The starting design is an 89-residue helical minibinder that lays its first and third helices against a mostly helical face of the target, a bacterial system killer suppression protein. All structures and outcomes described here come from computation, and none has been measured.

Target sequence: MDINFATQKLTKIFNSEKLLRKEYGSENVRIIIRRMMVLRAAPTLEDVSHRPPERRHELKRARKGKFTVDLKQPYRLIFKPNHKPLPKKDDGGIDIKRVTAITILGVEDYH

Starting binder sequence: MKVVSIKQALKDLKQFYIFMFEYLKKEAKNNENIDKEKVDKLLKELEVELEKFQKMDDGTSVAKIRRVLRRLRRIMFQLIKVMFENEKQ

The predicted pose of the binder on its target:
């Protein structure tokens, strides 16, 4: 998919193994790199597995419309579709078959 | 969302694919359970397309840039499958 970043700082960090390690620690750097490869290579958000290891899912409630893939627990990579308008199914949910661009928002601690 | 110039966006994307290519080369050396012949062929294909992409700039047609990016993504997806399909972390 087409990927941009919420900030220029994130763009720089995510393009350097050294900066990724400094920001998120040695344990997550290898996993972040692999998740980014999958996200870049996948034609659509549907092509990112909801099964291990990625476990792609949509967040709920106030964060509905944002998505995650797993890092080393408890961390997650958080992102959102980058479309105007958002591709919607008939039920008003996001049509992940038509999401071809995303914005990386960062890494979060998930409990 | 911040506005990023087309020139800067292209530079950042080139840097991303260089980073991924170097990472994949390193991982291929460290993984003895891969099909070396297939991985080496895919890495060579990735290198060829990356060299084409490196010569592109903000004066390159959108159609040409999109075509190279589509090929880069396809090759990288094949490499991920061959190198990491059964990896659990």
């Amino acid at each position: 998919m087409d990927i941009n970043f919420a900030t220029q700082k994130l763009t720089k960090i995510f393009n350097s193994e050294k900066l990724l390690r400094k920001e998120y620690g040695s344990e997550n750097v290898r996993i972040i790199i692999r998740r980014m490869m999958v996200l870049r290579a996948a034609p659509t958000l549907e092509d990112v597995s909801h099964r291990p290891p990625e476990r792609r899912h949509e967040l709920k409630r106030a964060r509905k419309g944002k998505f995650t893939v797993d890092l080393k627990q408890p961390y997650r990579l958080i992102f959102k579709p980058n479309h105007k308008p958002l591709p919607k199914k008939d039920d008003g949910g996001i049509d992940i078959k038509r999401v071809t661009a995303i914005t990386i928002l960062g890494v979060e601690d998930y409990h | 969302m911040k506005v990023v110039s087309i020139k800067q966006a292209l530079k950042d994307l080139k840097q991303f694919y260089i980073f991924m290519f170097e990472y994949l080369k390193k991982e291929a050396k460290n993984n003895e359970n891969i099909d070396k012949e297939k991985v080496d062929k895919l890495l060579k294909e990735l290198e060829v397309e990356l060299e084409k992409f490196q010569k592109m700039d903000d004066g390159t047609s959108v159609a040409k840039i999109r075509r190279v990016l589509r090929r880069l993504r396809r090759i990288m997806f094949q490499l991920i499958k061959v190198m990491f399909e059964n990896e659990k972390q």

The binder's Phe16, Met20, Tyr23, Leu24, Met76 and Ile80 cover a nonpolar patch formed by the target's Ile33, Met36, Met37 and Val38. Around it, binder side chains form salt bridges with the target's Asp2, Glu17 and Arg34. Each variant mutates the incumbent, the best binder so far, and is compared with it.

## Variant 1: D12H

Asp12, in the binder's first helix, rests against the target's Thr11. The predicted effect of D12H on binding is negative, and the starting design stays. The variant cannot be placed reliably on the target, so its contacts offer no explanation.

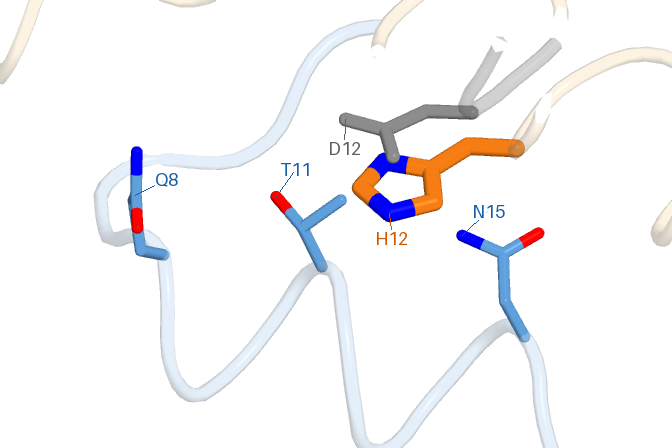
D12H near the target's Gln8, Thr11 and Asn15, with the old side chain in gray, the new one in orange and target residues in blue. Dashes in these pictures mark polar contacts in a single prediction; some don't hold up in repeat predictions, and the text doesn't count them.

## Variant 2: K2R

Lys2, in the binder's N-terminal loop, grazes the target's Ala6. With K2R in place, predicted binding is about the same as for the incumbent, which is retained. Arginine keeps the charge and only brushes the target's Phe5 and Ala6, while the binder's Lys26 loses its salt bridge to the target's Glu17.

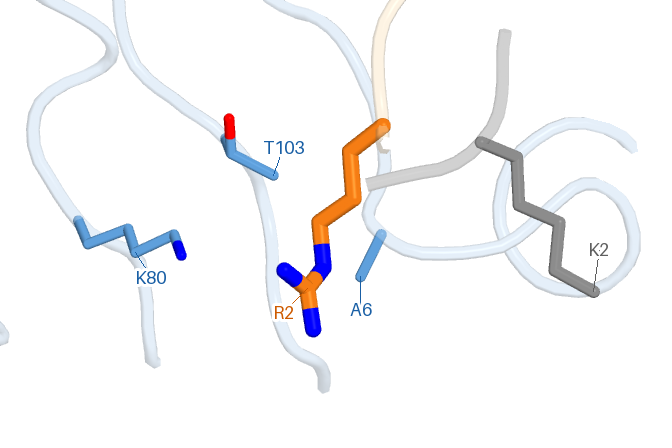
K2R with the target's Ala6, Lys80 and Thr103.

## Variant 3: R73N

Arg73, in the binder's third helix, forms a salt bridge with the target's Asp2. The R73N change seems to help predicted binding and is carried forward. Asparagine hydrogen-bonds to the backbone of the target's Arg40 and lies against Ala41, which the binder's Met76 no longer touches. A short amide gripping the backbone may anchor the helix better than a flexible, exposed ion pair.

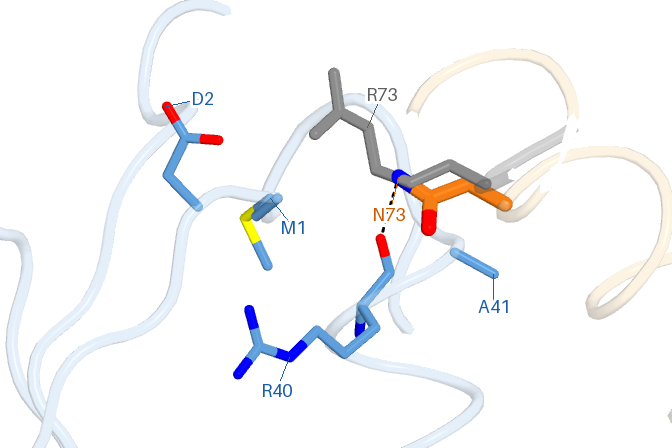
R73N with the target's Asp2, Arg40 and Ala41.

## Variant 4: Y17V

Tyr17, in the first helix, makes only glancing contact with the target's Arg40. When Y17V is applied, binding is expected to weaken, so the incumbent stands. Valine has no lasting target contact, and the binder's Met76 loses the target's Met37. The ring may support neighboring side chains, and valine is also a poor helix former.

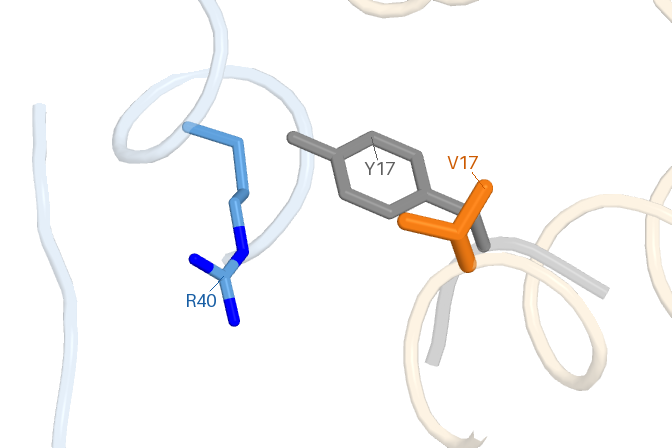
Y17V beside the target's Arg40.

## Variant 5: D12S/F19R

In the first helix, Asp12 touches the target's Thr11, and Phe19 spans its Asn15, Ser16, Glu17, Leu20 and Ile33. The modelled effect of D12S/F19R on binding is negative, and the pair is dropped. Neither new residue holds a contact, and the binder's Lys26 again loses its salt bridge. The third helix gains contact with the target's Ala41 and Ala42, apparently too little to compensate. The two mutations' shares of the loss cannot be separated.

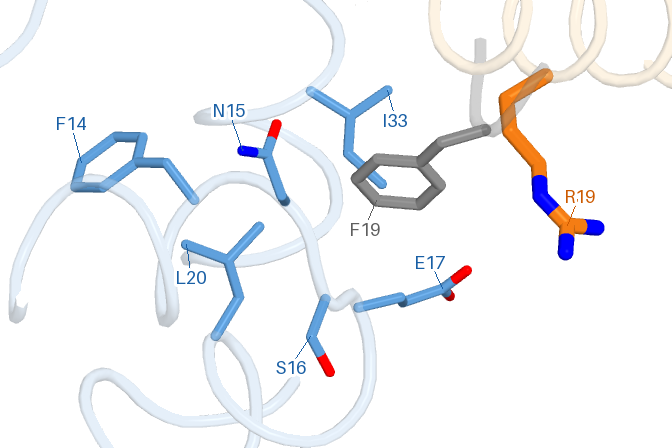
F19R with the target's Asn15, Ser16, Glu17, Leu20 and Ile33.

## Variant 6: N73M

The binder's Asn73 holds the backbone of the target's Arg40 and touches Ala41. With N73M in place, predicted binding is weaker than for the incumbent, so asparagine stays. No dependable bound arrangement emerges. Methionine's side chain cannot donate the hydrogen bond, which is a plausible cause.

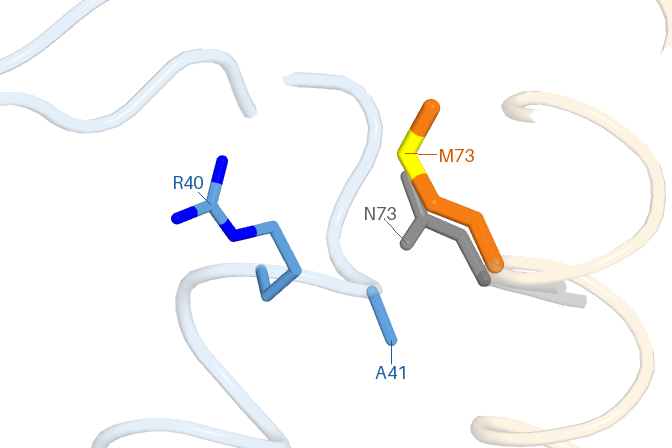
N73M beside the target's Arg40 and Ala41.

## Variant 7: M1E/E87W

At the binder's two ends, Met1 has no stable target contact and Glu87 pairs with the target's Arg34. The M1E/E87W change seems to do nothing for predicted binding and is not kept. Glu1 stays free, while Trp87 lies against Arg34, perhaps trading the salt bridge for ring contact of similar value.

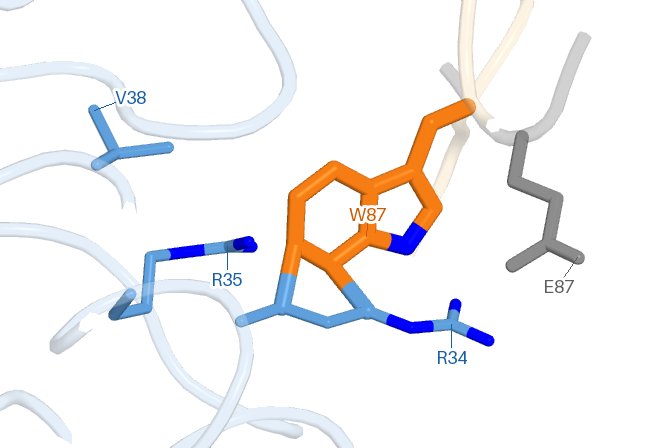
E87W with the target's Arg34, Arg35 and Val38.

## Variant 8: F16E

Phe16, in the first helix, leans on the target's Met36 and Arg40. When F16E is applied, binding is expected to persist largely unchanged, and the incumbent remains. Glutamate forms a salt bridge with Arg40, and the binder's Met20, Met76 and Phe77 gain contacts around the target's Arg40 to Ala42. These gains may be offset by lost contact with the target's Asn15, Ile33, Met36 and Met37.

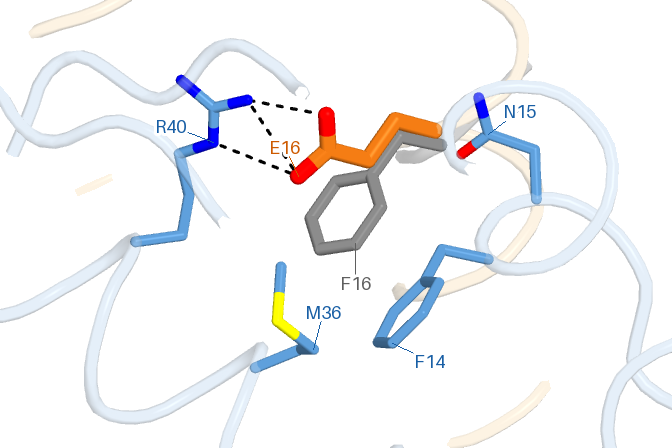
F16E with the target's Phe14, Asn15, Met36 and Arg40.

## Variant 9: Q89F

Gln89, the binder's C-terminal residue, skims the target's Pro53. The predicted effect of Q89F on binding is neutral, and it is set aside. Phenylalanine meets the target's Ile31 and makes a backbone hydrogen bond to Arg35, while the binder's Glu87 pairs with the target's Arg30. Fixing a mobile tail may cost as much as these contacts return.

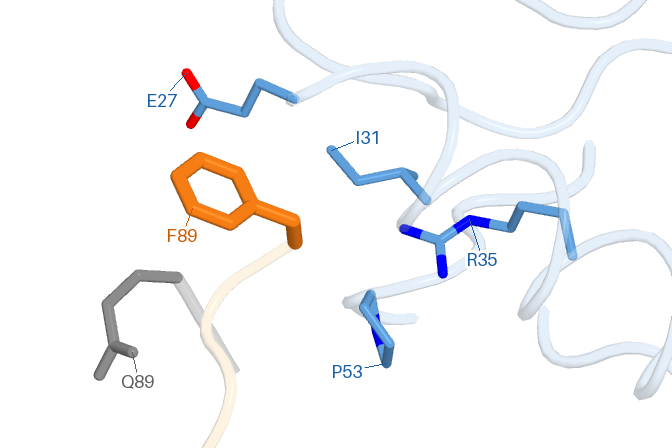
Q89F, with the old binder overlaid on the new pose, near the target's Ile31, Arg35 and Pro53.

## Variant 10: M20Y

Met20, in the first helix, sits on the target's Ile33 and Met37. With M20Y in place, predicted binding is stronger than for the incumbent, and the variant takes over. Tyrosine covers the target's Met36, Met37 and Arg40 and hydrogen-bonds to Arg40. The binder's Phe16 exchanges the target's Met36 for Phe5, Thr11 and Phe14. A ring with a polar tip probably suits this border between nonpolar and charged surface.

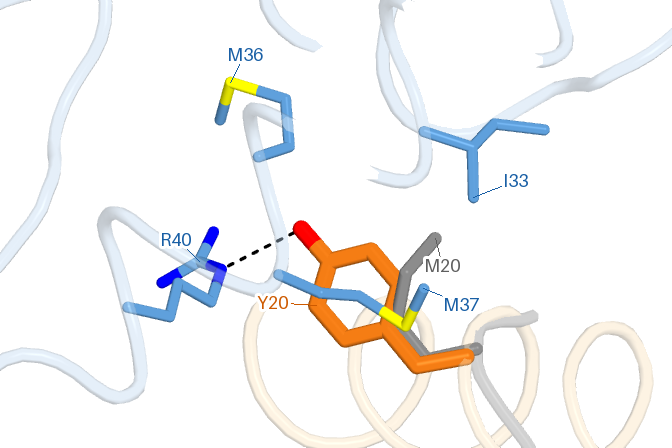
M20Y with the target's Ile33, Met36, Met37 and Arg40.

## Variant 11: V3T/E27N

Val3, in the N-terminal loop, has no regular target contact, and Glu27, in the first helix, now pairs with the target's Arg30. The V3T/E27N change seems to leave predicted binding as it was and is not adopted. Thr3 stays clear, and Asn27 only grazes the target's Arg34, suggesting that this peripheral salt bridge contributes little.

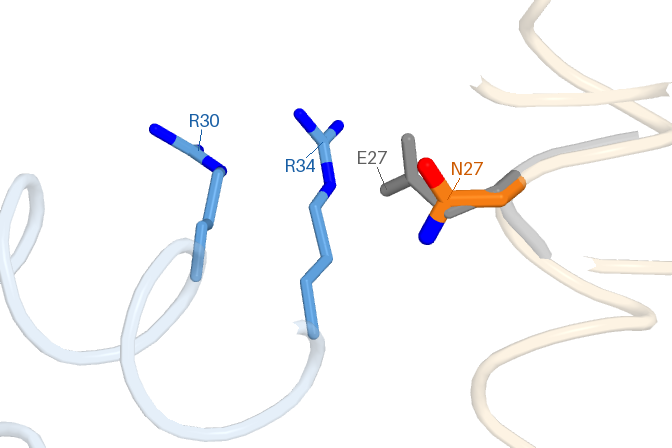
E27N beside the target's Arg30 and Arg34.

## Variant 12: V4I

Val4, also in the N-terminal loop, makes no sustained contact with the target. When V4I is applied, predicted binding holds about level, so the incumbent stays. The slightly larger isoleucine just reaches the target's Gln8, probably burying too little surface to matter.

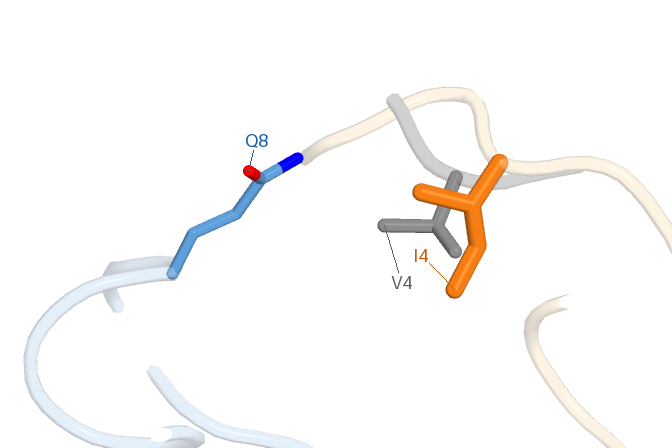
V4I beside the target's Gln8.

## Variant 13: F16Q

The binder's Phe16 now touches the target's Phe5, Thr11, Phe14, Asn15 and Arg40. The computed effect of F16Q on binding is neutral, and phenylalanine is retained. Glutamine still touches Phe5 and hydrogen-bonds to Asn15 and Arg40, but the binder's Tyr20 loses its own bond to Arg40, and Met76 leaves the target's Met37. As with glutamate, polar interactions appear to substitute for the ring without surpassing it.

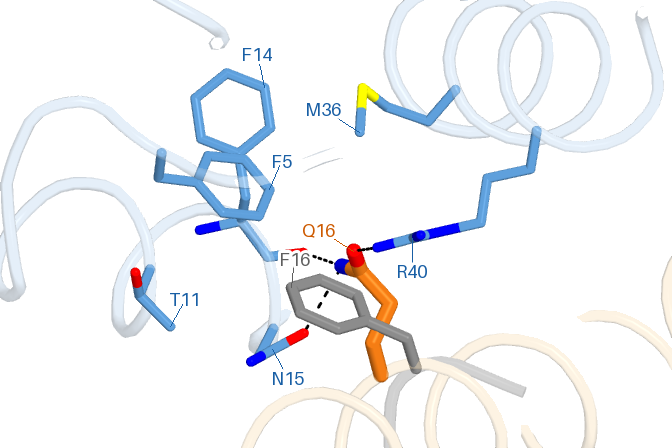
F16Q with the target's Phe5, Thr11, Phe14, Asn15 and Arg40.

## Variant 14: V4I/Y23F

The binder's Val4 remains free of the target, while Tyr23, in the first helix, lies across the target's Ile33, Arg34 and Met37. With V4I/Y23F in place, predicted binding is stronger than for the incumbent, and both mutations are kept. Ile4 again brushes the target's Gln8, and Phe23 adds the target's Arg30 to the tyrosine's contacts. Because V4I alone is neutral, Y23F is the likely source of the gain. Removing the hydroxyl may let the ring settle without burying an unpaired polar group.

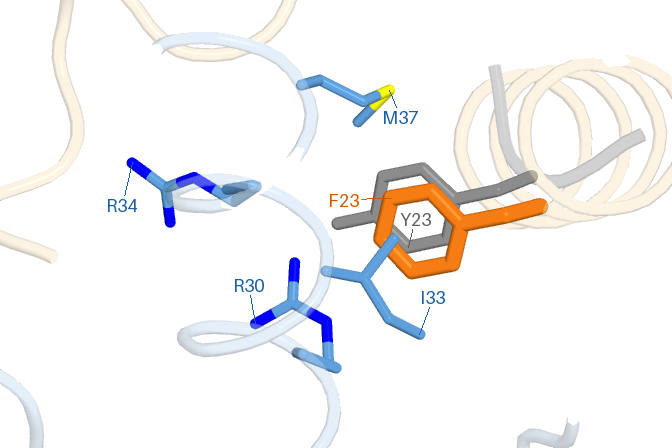
Y23F with the target's Arg30, Ile33, Arg34 and Met37.

## Variant 15: I80W

Ile80, in the third helix, rests on the target's Met37. The I80W change seems to hurt predicted binding and is discarded. Tryptophan contacts the target's Val38 instead, and the binder's Tyr20 loses its hydrogen bond. The binder's Tyr17 and Glu27 gain contacts with the target's Arg40 and Arg34, respectively, but the bulky ring probably disturbs the central fit.

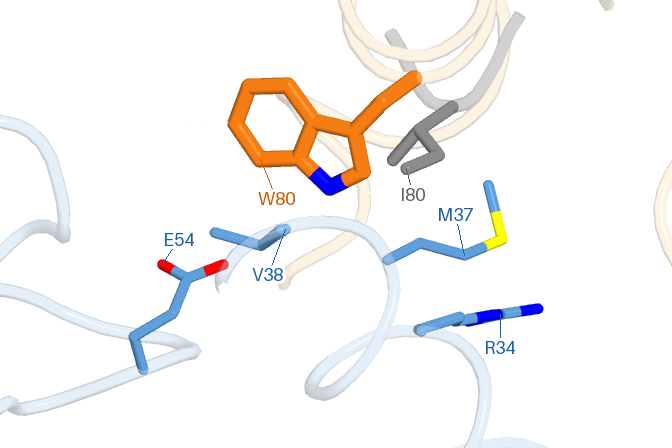
I80W with the target's Arg34, Met37 and Val38.

## Variant 16: F19L

The binder's Phe19 still spans the target's Asn15, Ser16, Glu17, Leu20 and Ile33. When F19L is applied, binding is expected to strengthen, and this variant becomes the incumbent. Leucine keeps only Asn15 and Glu17, while the binder's Tyr20 gains the target's Ile33. A smaller nonpolar side chain may let the helix seat more closely while preserving contact that arginine fails to make.

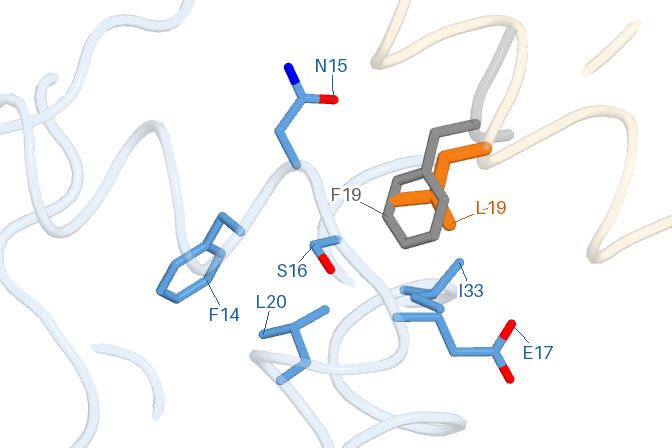
F19L with the target's Asn15, Ser16, Glu17, Leu20 and Ile33.

## Variant 17: M76L/Q89N

Met76, in the third helix, touches the target's Met37, while the terminal Gln89 now has no settled contact. The predicted effect of M76L/Q89N on binding is positive, and both are carried forward. Leu76 only grazes the target's Met37 and Ala41. Asn89 meets the target's Ile31 and makes backbone hydrogen bonds to Arg34 and Arg35, and the binder's Asp12 regains the target's Thr11. Anchoring the tail may contribute, but Q89F makes similar contacts without benefit, and neither mutation is tested alone.

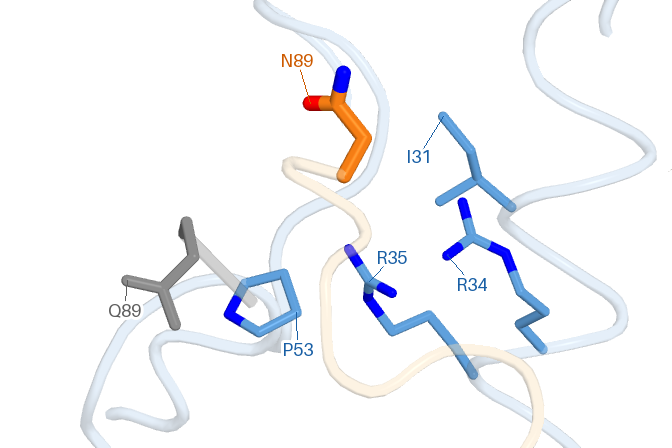
Q89N, with the old binder overlaid on the new pose, near the target's Ile31, Arg34, Arg35 and Pro53.

## The final design

The best design overall carries V4I/F19L/M20Y/Y23F/R73N/M76L/Q89N. It is predicted to bind far better than the start, and its interface is modelled with confidence.

Final binder sequence: MKVISIKQALKDLKQFYILYFEFLKKEAKNNENIDKEKVDKLLKELEVELEKFQKMDDGTSVAKIRRVLRRLNRILFQLIKVMFENEKN

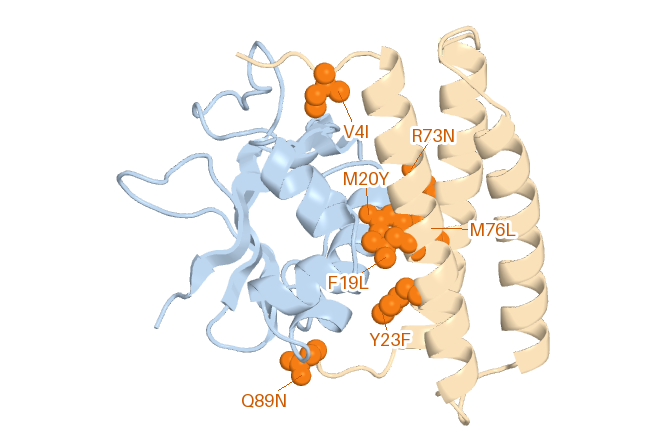
The final complex, with the target in pale blue, the binder in pale orange and side chains that differ from the start as orange spheres.

## What the target wants

The predictions favor closely fitted nonpolar cover for the target's Ile33, Met37 and Val38, supplied by binder positions 20, 23, 24 and 80. Position 20 suits tyrosine, whose tip can bond to the target's Arg40, while position 23 appears to prefer a plain phenyl ring. Leucine is favored over phenylalanine at 19, and position 73 suits a short amide that reaches the target's backbone.

Binder position 16 accepts an aromatic ring or a polar partner for the target's Arg40. The salt bridges at binder positions 27 and 87 appear replaceable, and extra contact at the termini is no guarantee of a predicted gain. The predictions argue against histidine at 12, valine at 17, methionine at 73, tryptophan at 80, and serine at 12 combined with arginine at 19.